# Substitutions in an antibody Fv against YdfZ

An arginine on a short helix, flanked by another arginine and a nearby lysine, marks this site on YdfZ, a putative selenoprotein from Escherichia coli. The binder is an antibody Fv. Every structure and outcome here is a computed prediction, not a measurement.

Target sequence: MTTYDRNRNAITTGSRVMVSGTGHTGKILSIDTEGLTAEQIRRGKTVVVEGCEEKLAPLDLIRLGMN

Starting design: VH: EVQLVESGGGLVQPGGSLRLSCAASGFTFSKYYMNWVRQAPGKGLEWVGEILYKSSGYTTHYAESVKGRFTISRDDSKNSLYLQMNSLKTEDTAVYYCARDPGFDPDDYSPDYDEMPWGQGTTVTVSS VL: DIVMTQTPLSLSVTPGQPASISCKSSQSYDDVDLEDFLNWVLQKPGQSPQRLIYEASNLVSGVPDRFSGSGSGTDFTLKISRVEAEDVGVYYCMQDGGTYTFGQGTKLEIK

Binder residues are marked HC (heavy chain) or LC (light chain), and unmarked residues are the target's. Numbering is sequential along each chain.

That arginine, target R43, starts out in salt bridges with HC D101 and LC D96. The heavy chain also reaches target R6, K45, L59 and D60, while the light chain covers Y4 and R8 and shares the helix.

## Design 1: HC Y53->G, HC D101->E, HC P102->I

Problem: HC Y53 in CDR-H2 rests on target K45. In CDR-H3, HC D101 pairs with R43, and HC P102 lies against E39 and R43. Should these substitutions be avoided?

Solution: Yes, predicted binding drops, and the start remains the parent sequence. No reliable pose emerges. Changing both the acid's reach and the loop's stiffness may disturb the fit around R43.

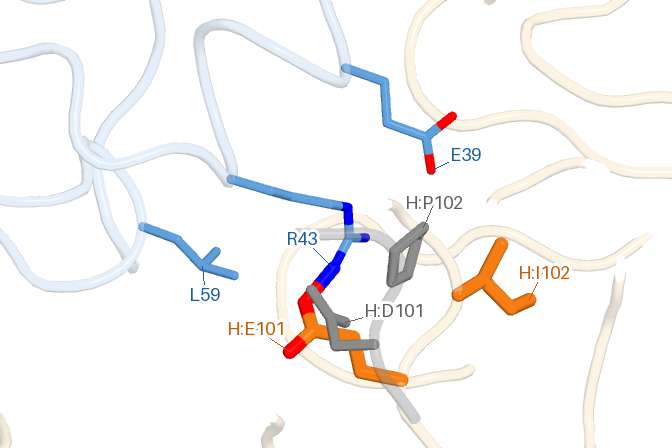
HC D101->E and HC P102->I near target E39, R43 and L59, with old side chains gray, new ones orange and target residues blue. In every panel, a dashed line is a polar contact in that particular model; the text goes by what most predictions agree on, which may be fewer bonds.

## Design 2: HC L52->R, HC Y53->R

Problem: In CDR-H2, HC L52 grazes target R6 and D60, and HC Y53 leans on K45. If we introduce both arginines, should we expect improvement?

Solution: No, expect a decline, so the parent sequence stays. The binder cannot be placed with confidence. Two added positive charges, with no added acid, may be too much beside R6 and K45.

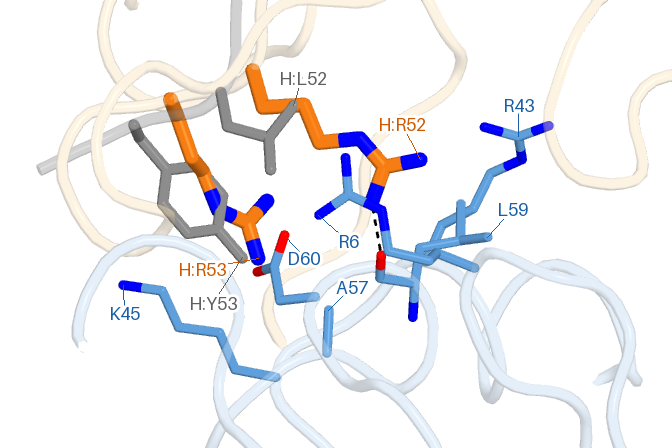
HC L52->R and HC Y53->R with target R6, R43, K45 and D60.

## Design 3: HC Y53->R, HC E115->I, LC G98->P

Problem: HC Y53 touches target K45, HC E115 in CDR-H3 has no stable contact, and LC G98 in CDR-L3 makes a backbone hydrogen bond to R6. What is the binding outcome?

Solution: A predicted reduction, and nothing is kept. The pose is uncertain. Proline restricts the backbone and might disrupt the bond to R6, though any of the three could be responsible.

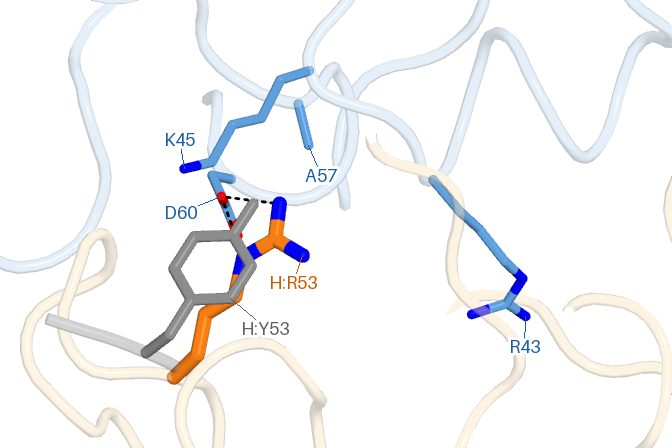
HC Y53->R with target R43, K45, A57 and D60.

## Design 4: HC Y53->L, LC G98->A

Problem: HC Y53 sits against target K45, and LC G98 bonds to R6. Do these substitutions raise, lower or preserve binding?

Solution: They roughly preserve predicted binding, and the parent sequence stays. LC A98 and HC L52 pack against R6, but HC L53 has no steady partner, and LC R51 loses its salt bridge to E39. Gains and losses may cancel, and the tyrosine appears replaceable.

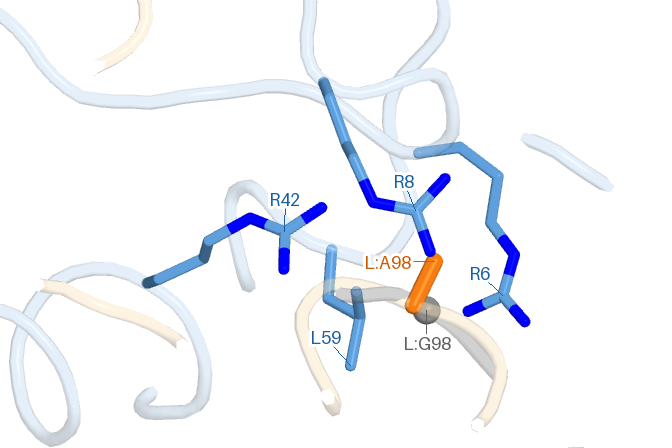
LC G98->A with target R6, R8, R42 and L59.

## Design 5: HC L52->R, HC G57->S

Problem: HC L52 only brushes target R6 and D60, and HC G57, also in CDR-H2, has no lasting contact. Does replacing them sacrifice binding strength?

Solution: No, predicted strength improves, and this becomes the parent sequence. HC R52 forms a salt bridge with D60, hydrogen bonds to S20 and the L59 backbone, and lies against R6 despite their like charges. HC S57 just reaches G21. The arginine's polar network is the likelier cause, although the two substitutions are not separated.

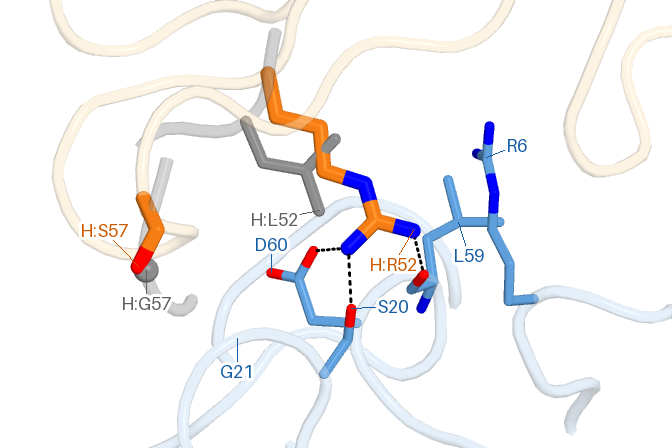
HC L52->R and HC G57->S with target R6, S20, G21, L59 and D60.

## Design 6: HC R52->Y, LC G98->K

Problem: HC R52 links target S20, L59 and D60, and LC G98 has its backbone bond to R6. Should these substitutions be avoided?

Solution: Yes, predicted binding drops sharply, and both are discarded. There is no trustworthy pose. Tyrosine cannot form the salt bridge to D60, and lysine may be repelled by R6.

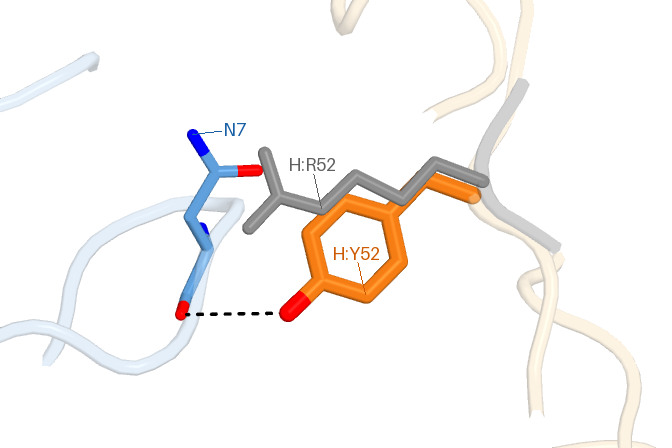
HC R52->Y near target N7, with the old binder laid onto the new pose.

## Design 7: HC D101->Q, HC Y113->H

Problem: In CDR-H3, HC D101 pairs with target R43, and HC Y113 covers Q40. If we introduce glutamine and histidine, should the binder improve?

Solution: No, expect a decline, and the parent sequence stands. The pose is too doubtful to read. Glutamine lacks the charge that complements R43, and the smaller ring may cover Q40 less well.

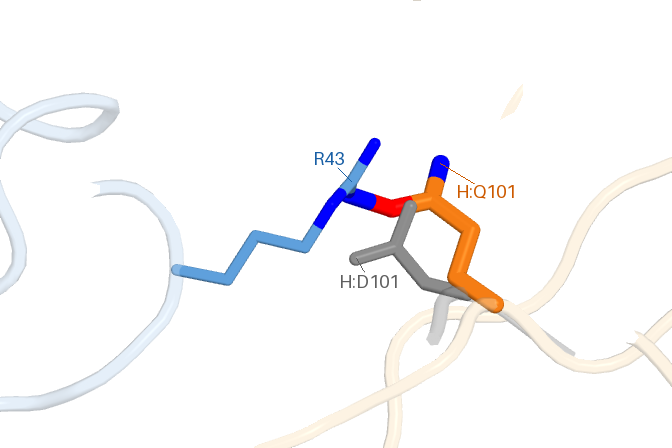
HC D101->Q beside target R43.

## Design 8: LC D31->F, LC D96->Y

Problem: LC D31 in CDR-L1 skims target Y4. LC D96 in CDR-L3 forms a salt bridge with R43, close to the acidic E39. What is the binding outcome with aromatics at both positions?

Solution: A predicted reduction, so neither is kept. The binder adopts a different pose, where LC F31 packs against Y4 and makes a backbone hydrogen bond to R42, while LC Y96 makes one to R8. Losing an acidic partner for R43 may permit the shift.

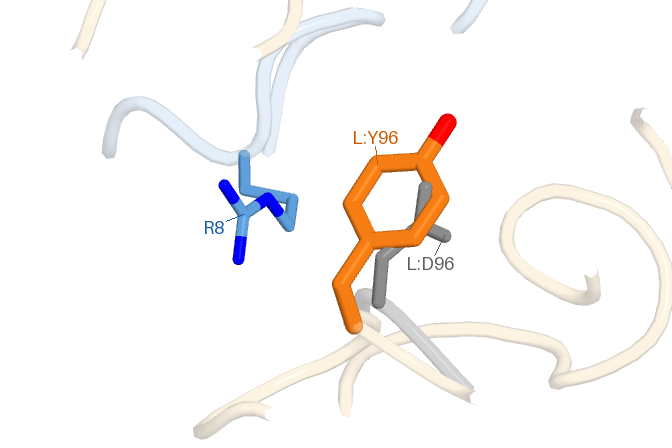
LC D96->Y near target R8, with the old binder overlaid on the new pose.

## Design 9: HC R52->L, LC D33->N

Problem: HC R52 bonds to target S20, L59 and D60, while LC D33 in CDR-L1 hardly meets Y4. Do these substitutions raise, lower or preserve binding?

Solution: They lower predicted binding, and the parent sequence keeps its arginine. HC L52 retains only packing against R6, and LC N33 gains a backbone hydrogen bond to Y4. Since HC S57 is still present, this supports a role for the arginine's network, though the LC substitution may contribute.

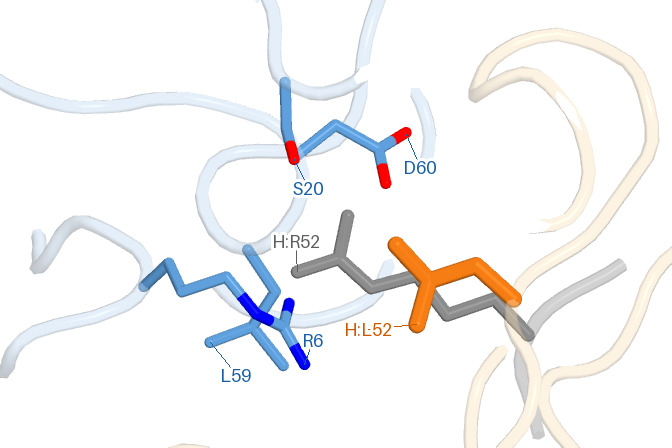
HC R52->L with target R6, S20, L59 and D60.

## Design 10: HC G103->E, HC Y113->N

Problem: In CDR-H3, HC G103 lightly touches target R43, and HC Y113 rests on Q40. Does replacing them sacrifice binding strength?

Solution: Yes, modelled strength falls, and neither carries forward. HC E103 only grazes R43 and K45, HC N113 has no stable contact, and HC F104 loses its packing on Q40. The design appears to give up aromatic cover of the helix without earning a salt bridge from the new acid.

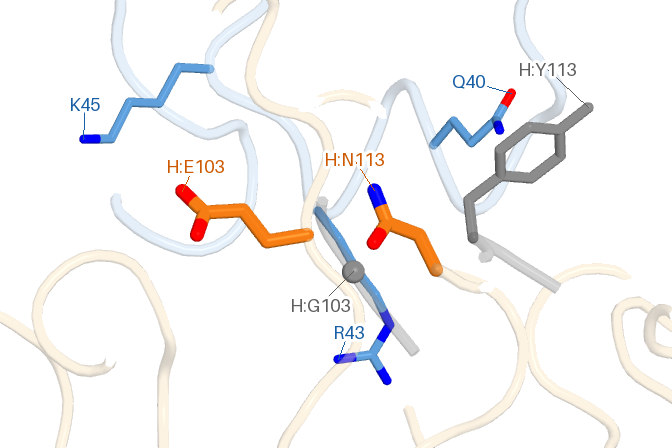
HC G103->E and HC Y113->N with target Q40, R43 and K45.

## Design 11: HC Y53->R, LC G98->P

Problem: HC Y53 still lies on target K45, and LC G98 still bonds to R6. Should this pair of substitutions be avoided?

Solution: Yes, predicted binding drops steeply, leaving the parent sequence unchanged. No dependable pose is found. The pair also occurs in design 3, and neither design distinguishes strain from the proline from charge repulsion at the arginine.

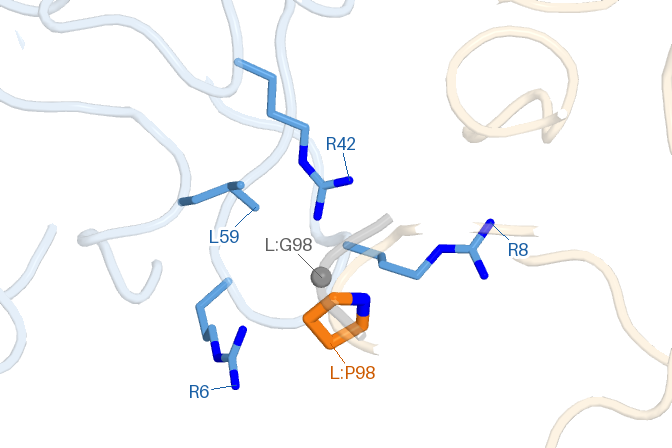
LC G98->P with target R6, R8, R42 and L59.

## Design 12: HC P102->Q, HC F104->N

Problem: HC P102 sits against target E39 and R43. HC F104 covers L36 and Q40 and bonds to K45, backbone to backbone. If we introduce two amides, should we expect improvement?

Solution: No, expect a large decline, and both are dropped. The binder's placement is unresolved. Flexible polar side chains probably cannot replace the rings that fit CDR-H3 against the helix.

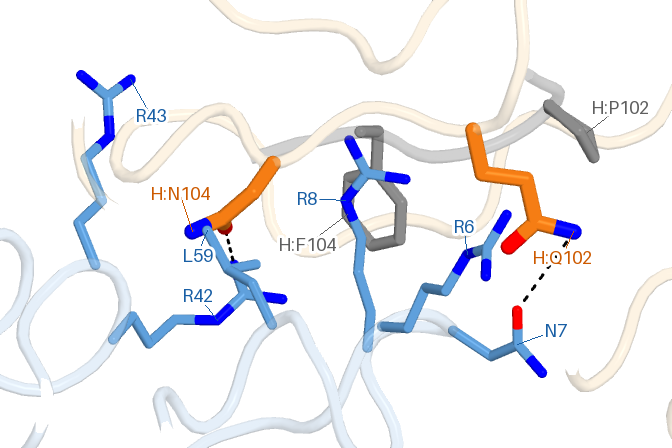
HC P102->Q and HC F104->N near target R6, R8, R42 and R43, with the old binder laid onto the new pose.

## Design 13: HC Y33->E, HC Y53->R

Problem: HC Y33 in CDR-H1 packs against target L59 and hydrogen bonds to D60, while HC Y53 contacts K45. What is the binding outcome?

Solution: A predicted improvement, giving a new parent sequence. HC R53 hydrogen bonds to the R43 backbone, HC E33 has no steady target contact, and HC R52 loses its bond to L59. The contacts alone do not explain the gain. HC Y53->R fares poorly in earlier combinations, so the new acid may be balancing the CDR-H2 arginines.

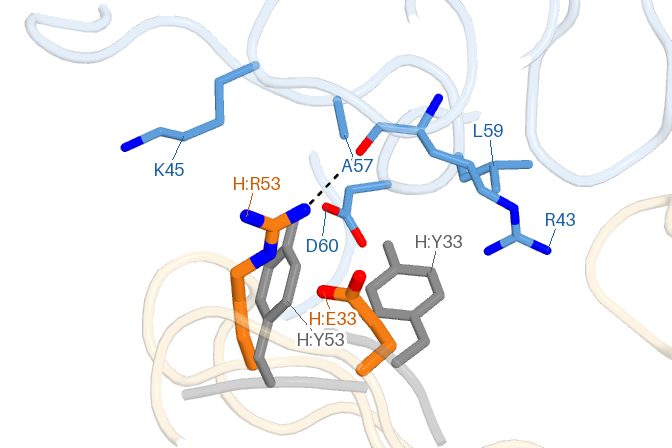
HC Y33->E and HC Y53->R with target R43, K45, L59 and D60.

## Design 14: HC S55->H, LC D96->W

Problem: HC S55 in CDR-H2 brushes target K45 and E54. LC D96 pairs with R43 and makes a backbone hydrogen bond to R42. Do larger side chains raise, lower or preserve binding?

Solution: These lower predicted binding and are not kept. HC H55 packs against K45 and E54 and hydrogen bonds to E54 and the K55 backbone. LC W96 bonds to E39 and lies against it and R43. These gains may not repay the aspartate's lost salt bridge, consistent with design 8.

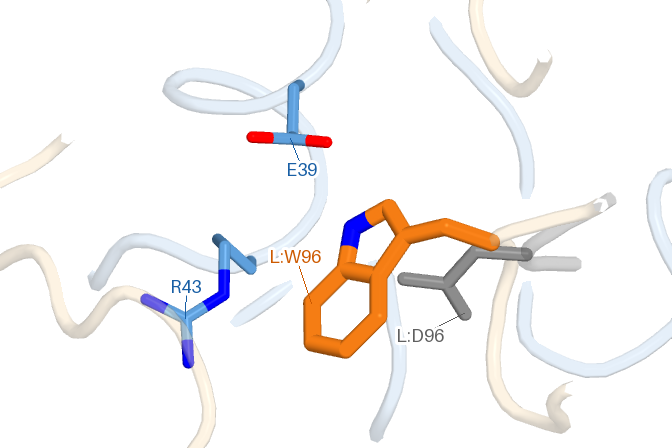
LC D96->W with target E39 and R43.

## Design 15: HC Y109->M, LC D31->L

Problem: HC Y109 in CDR-H3 has no consistent target contact, and LC D31 scarcely reaches Y4. Does replacing them sacrifice binding strength?

Solution: Yes, much predicted strength is lost, and the parent sequence stays. No convincing pose emerges, and the old contacts do not explain the loss. Loop shape or overall charge may be involved.

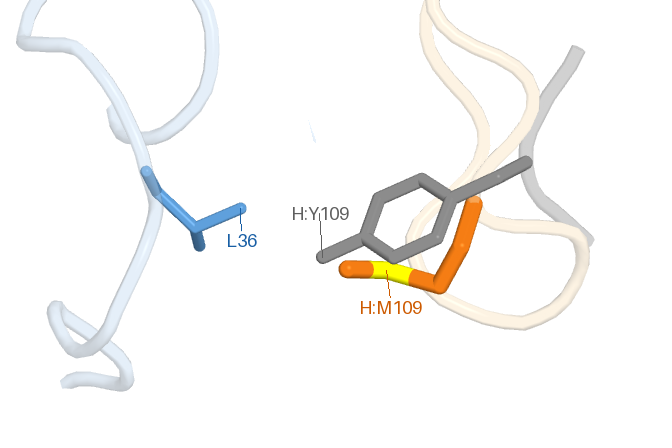
HC Y109->M near target L36.

## Design 16: HC S55->E, HC Y113->W, LC L34->E

Problem: HC S55 skims target K45 and E54, HC Y113 packs against and hydrogen bonds to Q40, and LC L34 in CDR-L1 grazes R8. Should these substitutions be avoided?

Solution: No, they boost predicted binding, and all enter the parent sequence. HC E55 forms a salt bridge with K45 despite nearby E54, and LC E34 forms one with R8. HC W113 spans E39 and Q40, while HC R53 trades its bond to R43 for packing on K45. Charge pairing and a broader ring plausibly help, but their shares are unknown.

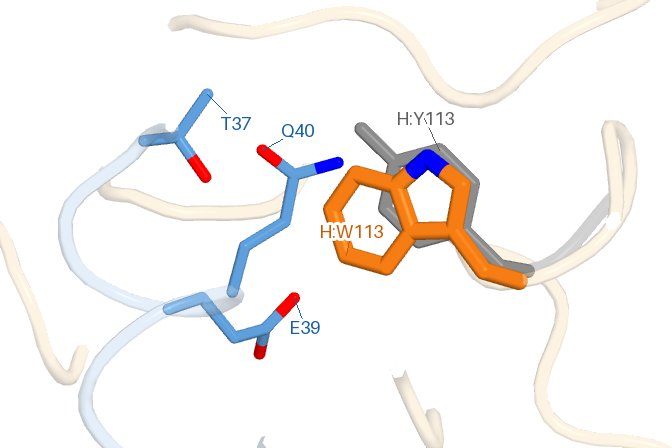
HC Y113->W with target T37, E39 and Q40.

## Design 17: HC E115->K, LC D30->E

Problem: Neither HC E115 in CDR-H3 nor LC D30 in CDR-L1 steadily touches the target. If we introduce these substitutions, should we expect improvement?

Solution: No, expect no meaningful change, and the parent sequence is retained. Neither new residue engages the target. K45 loses its salt bridge with HC E55 but gains a backbone hydrogen bond with HC K31, which may compensate.

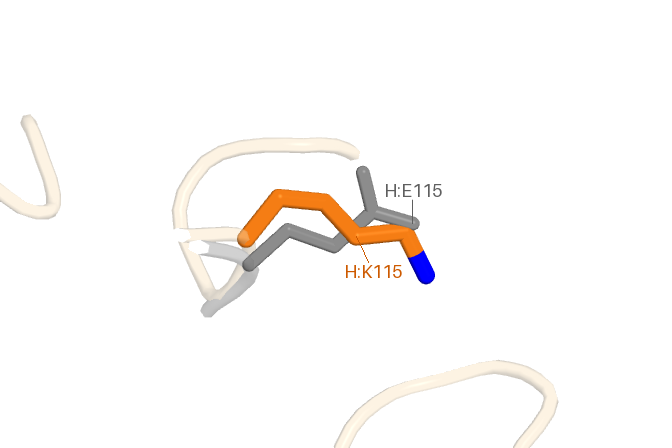
HC E115->K, with no target residue close enough to draw.

## What this target wants from a binder

Design 16 is the best overall and is predicted to bind far better than the start, with moderate confidence in its interface. It carries HC Y33->E, HC L52->R, HC Y53->R, HC S55->E, HC G57->S, HC Y113->W and LC L34->E.

Final design: VH: EVQLVESGGGLVQPGGSLRLSCAASGFTFSKYEMNWVRQAPGKGLEWVGEIRRKESSYTTHYAESVKGRFTISRDDSKNSLYLQMNSLKTEDTAVYYCARDPGFDPDDYSPDWDEMPWGQGTTVTVSS VL: DIVMTQTPLSLSVTPGQPASISCKSSQSYDDVDEEDFLNWVLQKPGQSPQRLIYEASNLVSGVPDRFSGSGSGTDFTLKISRVEAEDVGVYYCMQDGGTYTFGQGTKLEIK

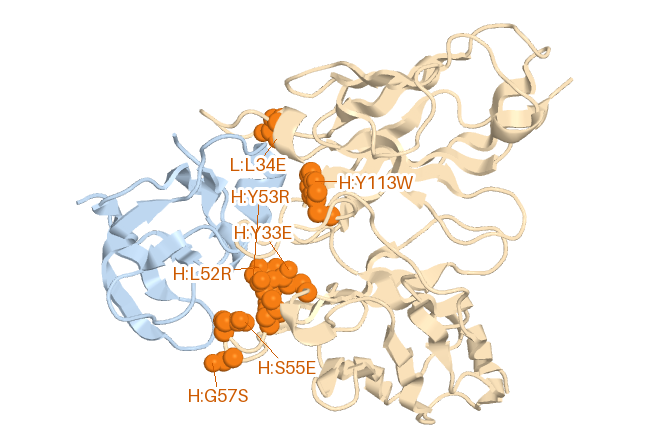
The final complex, with the target pale blue, the binder pale orange and side chains that differ from the start as orange spheres.

The predictions favor acids facing the target's basic residues: HC D101 and LC D96 at R43, HC E50 at R6, LC E34 at R8 and, less decisively, HC E55 at K45. Target D60 suits a long, positive hydrogen bond donor, HC R52. The surface formed by L36, E39 and Q40 suits rings, supplied by HC P102, HC F104 and HC W113.

The predictions disfavor designs that remove the acids at R43, swap the CDR-H3 rings for amides, or replace LC G98 with proline or lysine, although alanine appears tolerated there. HC R53 is favored only in the company of HC E33. Because every design changes several residues, these preferences are inferred from combinations, and they suggest that matching charges while keeping the helix covered matters more than simply adding contacts.